Mutational analysis of a minibinder against a RelE/StbE toxin

The target is the RelE/StbE replicon stabilization toxin from Methanosarcinales, possibly a single domain of it.

Target sequence: MFEILFEKAALKFLSKLDTRNKQRILEAIEKLSEDPIPHDAKKIYGTREKLFRIRIGDFRVLYRIEYEEIIIIIVNIDSRKRVYREI

Starting binder sequence: SREERERAFLRRFAANVREQNKRPGVRSIATPLSPKQSPSFKAQIVDTAIALVKQHEAERAAAQ

Backbone model:
């Protein structure tokens, strides 16, 4: 239903992941297209944009919803343990 | 066959991403994921987008 768009920062993070974690994250993001605000999503306060965050294991996905265009924009993906940052 | 349709899809998608990269101010890549696609095919779509974004950034850096 909603189309999924990725900002380049999110794509760069995904490029650093192993295949299994990449697929896990993509499956969870895809579910947003049918349910943009699942019950475990958290709204991020204090920003001009209405941002949401979901958690997938050790990863966090930051996104926003453009209802008029029926799109979800994946703004950033990071890790609580910073496993993507090696060297 | 499914493999032929998937290859054709990836070729069209890659062409679309290349055109999007040419437009100034574009930060987002439309990535047409759906539950009907296999996990491996969804990963191919995203990997294609990643490769094209990295290639474009390298080309711009070299041209600066």
């Amino acid at each position: 239903m909603f189309e999924i768009l990725f900002e380049k920062a999110a794509l760069k993070f995904l490029s650093k992941l192993d295949t299994r974690n990449k697929q896990r994250i993509l499956e969870a993001i895809e579910k947003l297209s049918e349910d943009p605000i699942p019950h475990d999503a958290k709204k991020i306060y204090g920003t001009r944009e209405k941002l949401f965050r979901i958690r997938i294991g050790d990863f966090r996905v930051l996104y926003r919803i453009e209802y008029e265009e029926i799109i979800i924009i994946i703004v950033n993906i990071d890790s609580r343990k910073r496993v993507y940052r090696e060297i | 066959s499914r493999e032929e349709r998937e290859r054709a899809f990836l070729r069209r998608f890659a062409a679309n991403v290349r055109e999007q990269n040419k437009r100034p101010g574009v930060r987002s890549i439309a990535t047409p994921l759906s539950p009907k696609q296999s996990p491996s095919f969804k990963a191919q779509i995203v990997d294609t987008a990643i490769a094209l974004v990295k290639q474009h950034e390298a080309e711009r850096a070299a041209a600066q």

All structures are computer models, and all effects on binding are predicted from them rather than measured.

Variant 1 combines P35K, K42Y and V53E. Predicted binding is greatly impaired relative to the starting design, which serves as the reference until a variant improves on it. In the reference, binder Pro35 in a loop and Lys42 in helix 2 both rest against target Glu30, the lysine forming a salt bridge, while binder Val53 lies against target Lys8. The variant has no reliably modelled binding mode. Loss of the lysine's charge may contribute, but the three mutations cannot be separated.

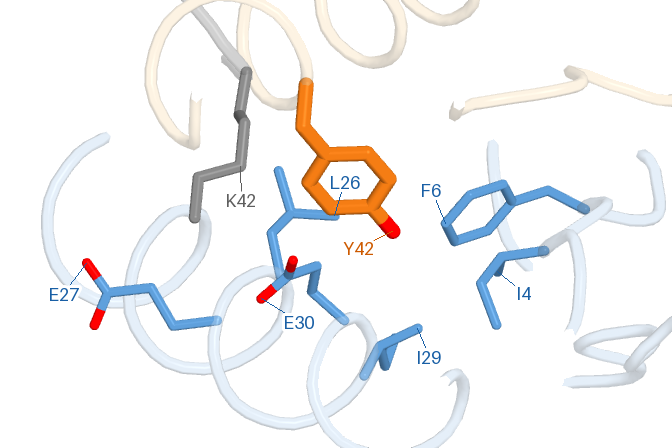
K42Y is shown near target Phe6, Leu26, Glu27 and Glu30, with the old side chain in gray, the new one in orange and target residues in blue. These views use one predicted model apiece and draw its polar contacts as dashes; only those that persist from model to model count as bonds in the text.

Bearing I50K, variant 2 is predicted to bind much less strongly. Ile50, in binder helix 2, nestles against target Leu11, Leu14 and Ser15, whereas the lysine variant cannot be placed with confidence. Burying a charge against two leucines is a likely cause.

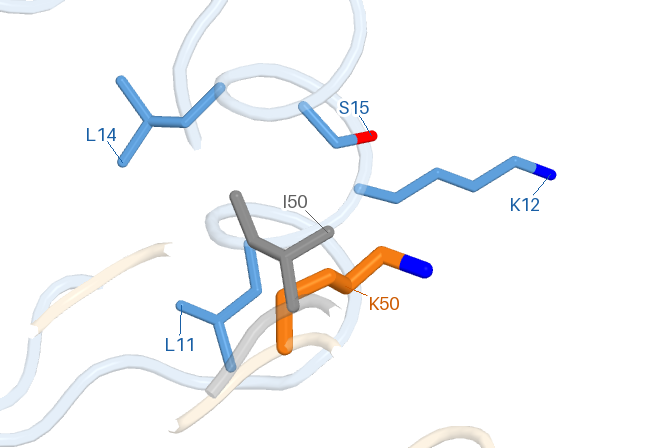
I50K is shown with target Leu11, Leu14 and Ser15.

Variant 3 carries K54E and is expected to bind about as before. Lys54 of binder helix 2 hydrogen bonds to target Ser15, which the glutamate only grazes, and binder Lys42 also loses its packing against target Glu30. The hydrogen bond appears to add little, as is common where water can replace a polar partner. The reference is unchanged.

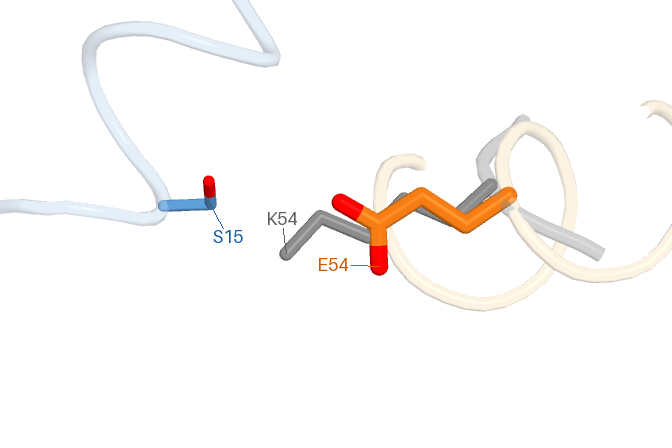
K54E is shown with target Ser15.

Under S28I, in variant 4, computed binding is impaired. Ser28 lies in the binder's strand, against Leu5 of the target strand with which it pairs. Isoleucine might seem a good partner for leucine, but the variant yields no dependable complex, suggesting that the extra bulk disturbs the pairing.

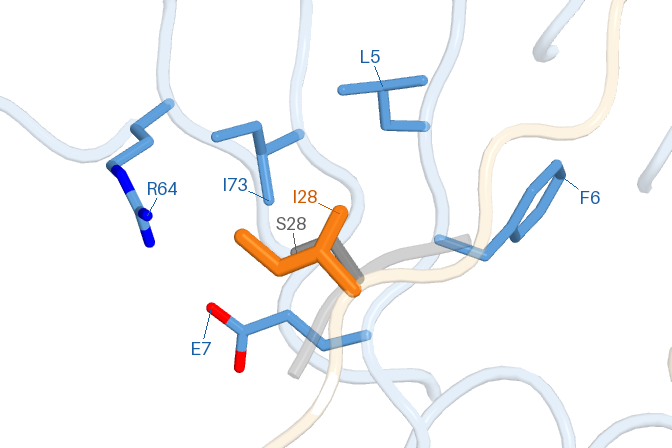
S28I is shown with target Leu5, Glu7 and Ile73.

With D47W, variant 5 is predicted to bind less strongly. Asp47 in binder helix 2 forms a salt bridge with target Lys22. Tryptophan removes the charge and adds a large ring. Either could be responsible, since the variant's position on the target is uncertain.

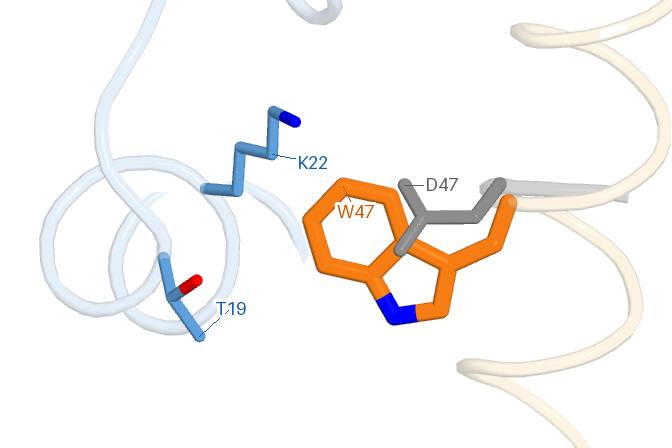
D47W is shown with target Thr19 and Lys22.

Variant 6 carries I29R and is expected to bind less readily. Ile29 in the binder's strand makes a backbone hydrogen bond with target Phe6 and sets its side chain against target Leu11. No trustworthy arrangement emerges with arginine, which is presumably too long and polar for this hydrophobic site.

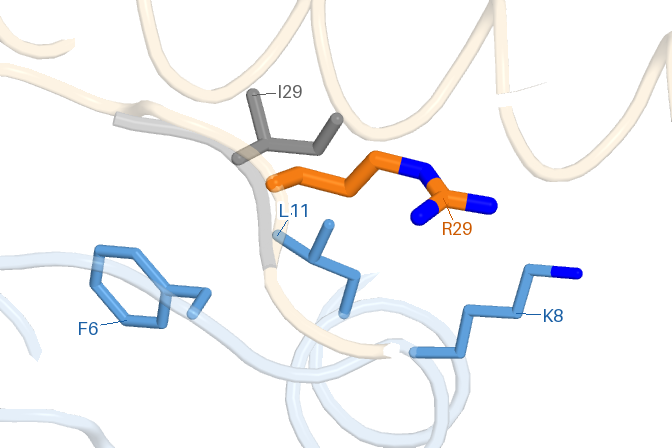
I29R is shown with target Phe6, Lys8 and Leu11.

Under S28V, in variant 7, predicted binding is probably impaired. Binder Ser28 contacts target Leu5, but the valine's contacts cannot be assigned reliably. Valine generally favors strands, so the result tentatively points to local fit mattering more here than strand propensity. The starting design remains the reference.

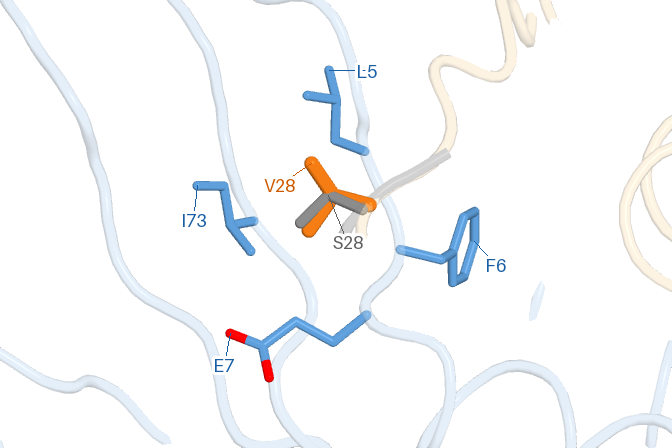
S28V is shown with target Leu5, Glu7 and Ile73.

Bearing P35A, variant 8 is predicted to bind much more strongly. In the binder's loop, Pro35 merely rests against target Glu30, whereas Ala35 hydrogen bonds to it through the backbone. Proline lacks an amide hydrogen, so supplying this donor to the carboxylate plausibly explains the gain. Binder Lys42 loses its salt bridge to target Glu30, but binder Pro39 and Lys42 now meet target Glu27, and binder Ser28 reaches target Glu7. This variant becomes the reference.

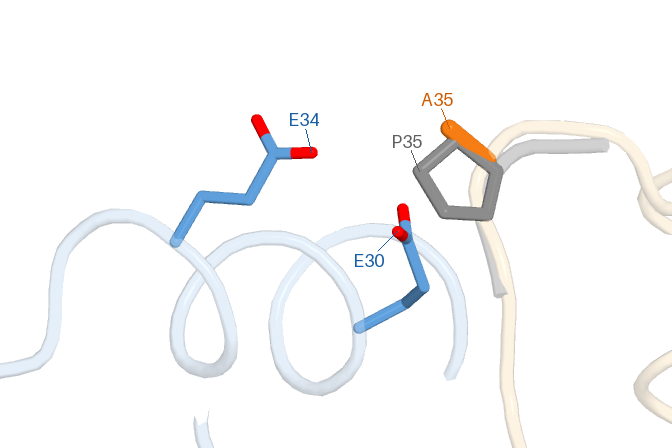
P35A is shown with target Glu30 and Glu34.

Variant 9 adds S28W and is expected to bind far less readily. Like the serine, the tryptophan contacts target Leu5 and Glu7. The losses occur in binder helix 2, where Pro39 parts from target Gln23 and Glu27, and Lys42 from target Glu27. A bulky group on the strand may shift the binder enough to loosen this distant patch.

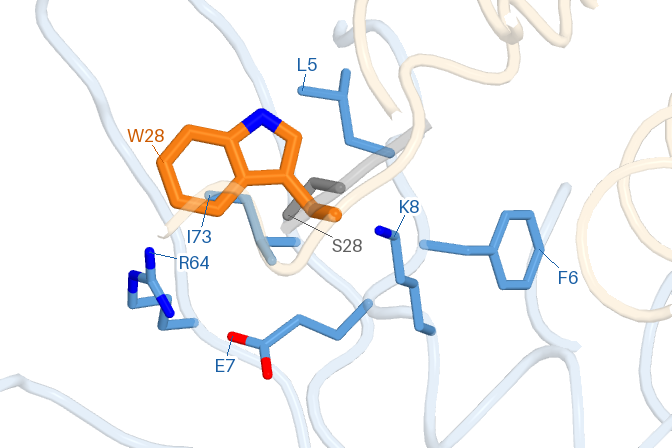
S28W is shown with target Leu5, Glu7, Arg64 and Ile73.

Under I29L, in variant 10, computed binding is greatly impaired. Binder Ile29 engages target Phe6 and Leu11, while the leucine variant has no well-defined placement. The two side chains are isomers, so hydrophobicity alone seems insufficient. Isoleucine's branch next to the backbone may suit both the strand and the packing.

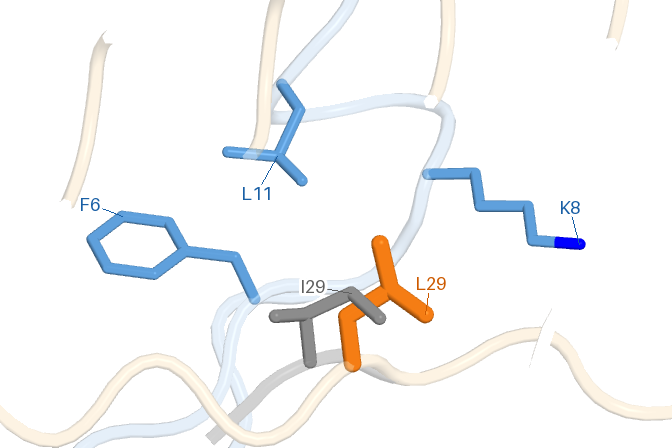
I29L is shown with target Phe6, Lys8 and Leu11.

With A30K, S38K and P39G, variant 11 is predicted to bind much less strongly. In the reference binder, Ala30 in the strand contacts target Leu5, Ser38 in the loop skims target Glu27, and Pro39 in helix 2 lies against target Gln23 and Glu27. The variant's complex is unreliable. A charge beside target Leu5 or a flexible glycine in the helix could each be costly, but neither is tested alone.

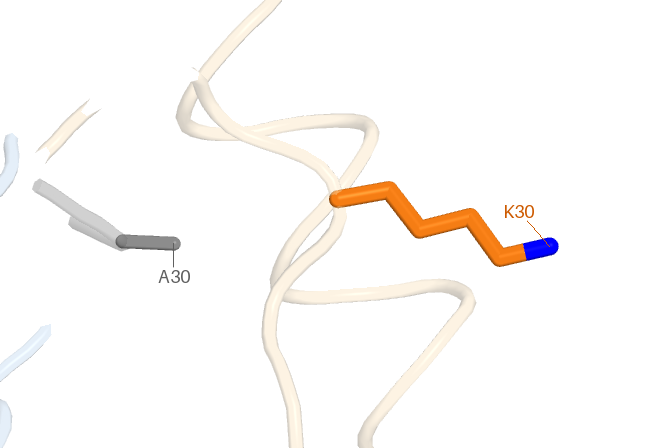
A30K is shown with the old binder laid onto the new pose, and no target residue is close enough to be drawn.

Variant 12 carries S34K and is expected to bind far less readily. Ser34 in the binder's loop makes only glancing contact with target Glu30. Although lysine could in principle pair with that glutamate, no convincing binding mode results. The contacts do not explain so large a loss.

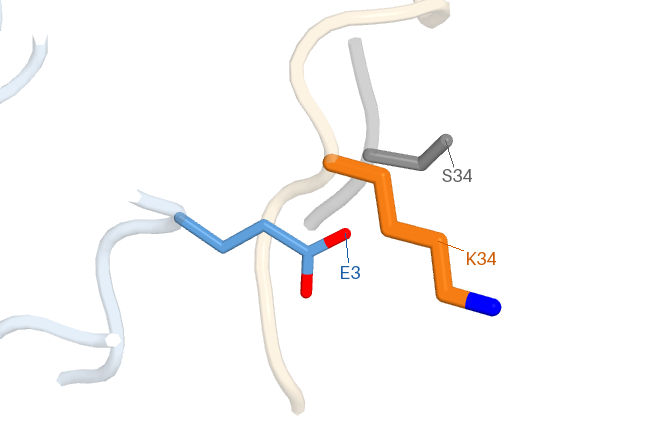
S34K is shown with target Glu3, with the old binder laid onto the new pose.

Under L33R, A35N and A49L, in variant 13, predicted binding is greatly impaired. In the reference binder, loop residue Leu33 lies against target Phe6 and Glu30, Ala35 hydrogen bonds to target Glu30, and Ala49 in helix 2 just reaches target Leu11. The new contacts are uncertain. Replacing a hydrophobic partner of target Phe6 with a charge is one possible cause, though the other mutations may matter as much.

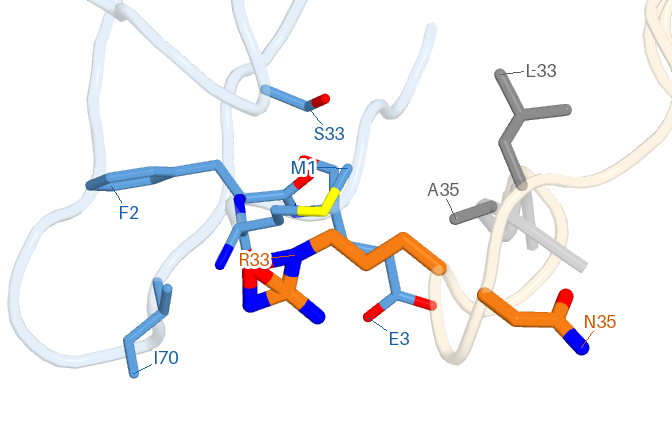
L33R and A35N are shown with target Met1, Phe2, Glu3 and Ser33, with the old binder laid onto the new pose.

Bearing I29M, variant 14 is predicted to bind much less strongly. The contacts of binder Ile29 with target Phe6 and Leu11 give way to a poorly defined complex. Methionine, like arginine and leucine, lacks a branch at the beta carbon, which supports the inference that this strand position depends on isoleucine's shape.

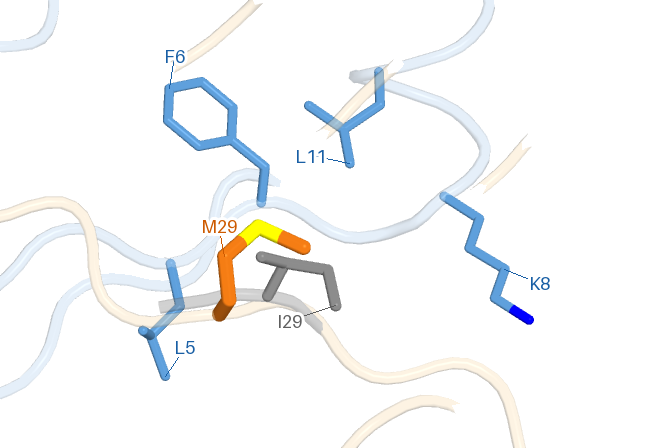
I29M is shown with target Phe6, Lys8 and Leu11.

Variant 15 carries N21T and is expected to bind more readily. Asn21 in binder helix 1 only brushes target Lys8, and the threonine has no persistent contact with the target. A salt bridge between binder Glu57 and target Lys12 is also lost. The contacts therefore do not account for the gain, which might arise within the binder's own fold. This variant, containing P35A and N21T, becomes the reference.

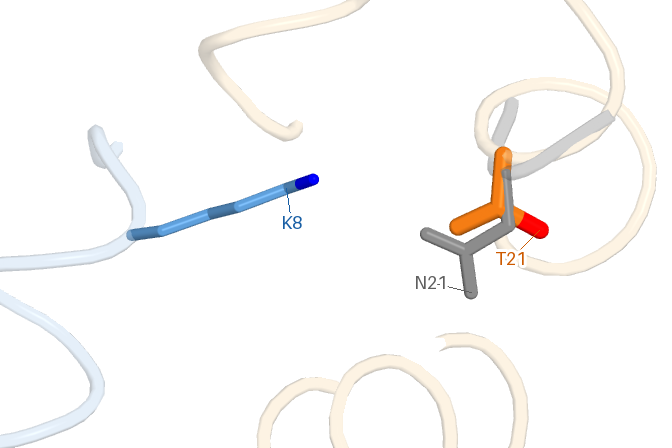
N21T is shown with target Lys8.

Under A43V, in variant 16, computed binding is essentially preserved. Ala43 in binder helix 2 scarcely reaches target Lys22, Gln23 and Leu26, whereas valine sits against the first two. The added packing on these flexible polar side chains brings no clear benefit, and the reference is unchanged.

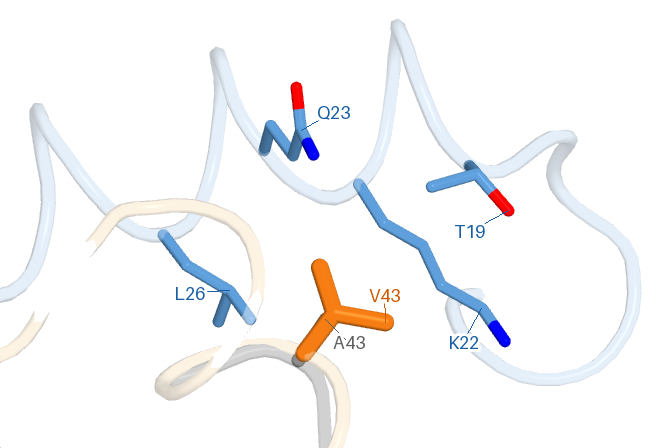
A43V is shown with target Lys22, Gln23 and Leu26.

With T21L, R27K and A43V, variant 17 is predicted to bind more strongly. Binder Leu21, like the threonine, makes no lasting target contact, and Val43 again meets target Lys22 and Gln23. In the loop before the binder's strand, Lys27 keeps the backbone hydrogen bond to target Lys8. It gives up the arginine's salt bridge with target Glu7, but also its closeness to the positively charged target Arg64. Since A43V alone is neutral, relief of this repulsion or leucine's greater helix propensity may contribute, although neither is isolated. All three mutations pass into the reference.

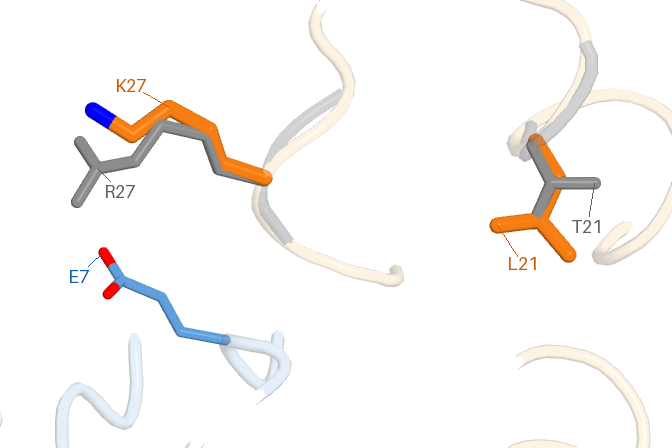
R27K and T21L are shown with target Glu7.

Variant 18 carries S28A and is expected to bind about as before. Alanine keeps the serine's contacts with target Leu5 and Glu7. Alongside the isoleucine, valine and tryptophan variants, this suggests that small size matters at this strand position and the hydroxyl is dispensable. The reference retains Ser28.

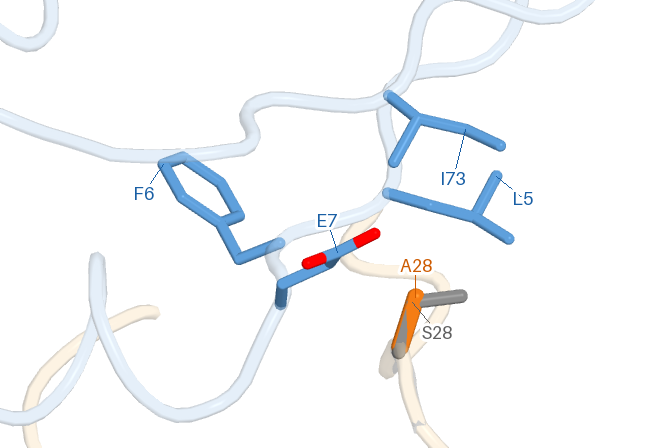
S28A is shown with target Leu5, Glu7 and Ile73.

Under V26E, in variant 19, predicted binding is impaired. At this binder loop position, valine and glutamate both make only marginal contact with target Lys8, and no salt bridge forms despite the opposite charges. The contacts leave the loss unexplained, and the mutation is not kept.

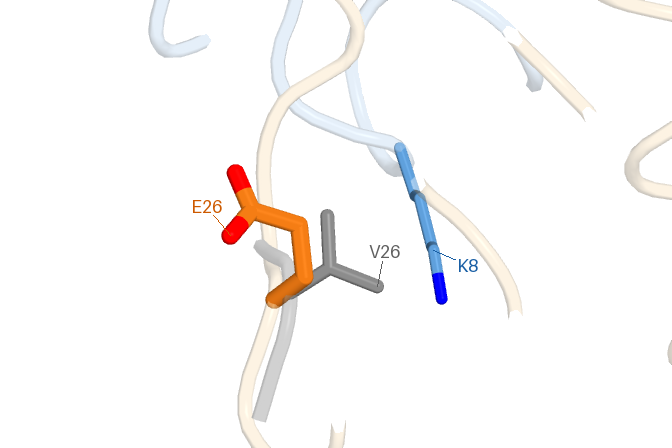
V26E is shown with target Lys8.

The best design overall is variant 17. It differs from the start by N21L, R27K, P35A and A43V, has a confidently modelled interface, and is predicted to bind far better.

Final binder sequence: SREERERAFLRRFAANVREQLKRPGVKSIATPLSAKQSPSFKVQIVDTAIALVKQHEAERAAAQ

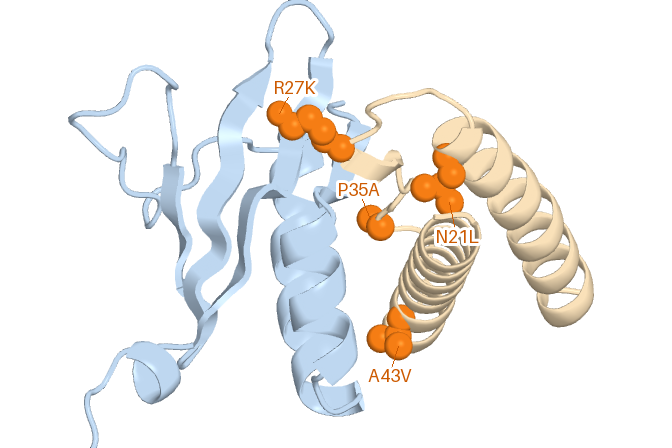
The final complex is shown with the target in pale blue, the binder in pale orange and the side chains that differ from the start as orange spheres.

The predictions favor a binder that pairs with the target's strand, using the backbones of binder Lys27, Ile29 and Thr31 to hydrogen bond with target Lys8, Phe6 and Ile4. Along this binder segment, position 28 is best kept small, as serine or alanine, and position 29 prefers isoleucine even to leucine or methionine. In the following loop, binder Leu33 covers target Phe6, and position 35 favors alanine over proline, apparently because its backbone can donate a hydrogen bond to target Glu30.

In binder helix 2, the favored design sets hydrophobic Val46 against target Phe6 and Leu26, and Ile50 against target Leu11 and Leu14. Around them, binder Asp47 and Lys42 offer complementary charges to target Lys22 and Glu27, and binder Pro39 rests on target Gln23 and Glu27. Binder positions 43 and 54 tolerate the mutations tried, while Leu21 and Lys27 are supported only in combination with Val43. The predictions argue against bulk at binder position 28, positive charge at 29 or 50, tryptophan in place of Asp47, and adding a charge at 26 or 34 merely because an opposite one lies nearby on the target.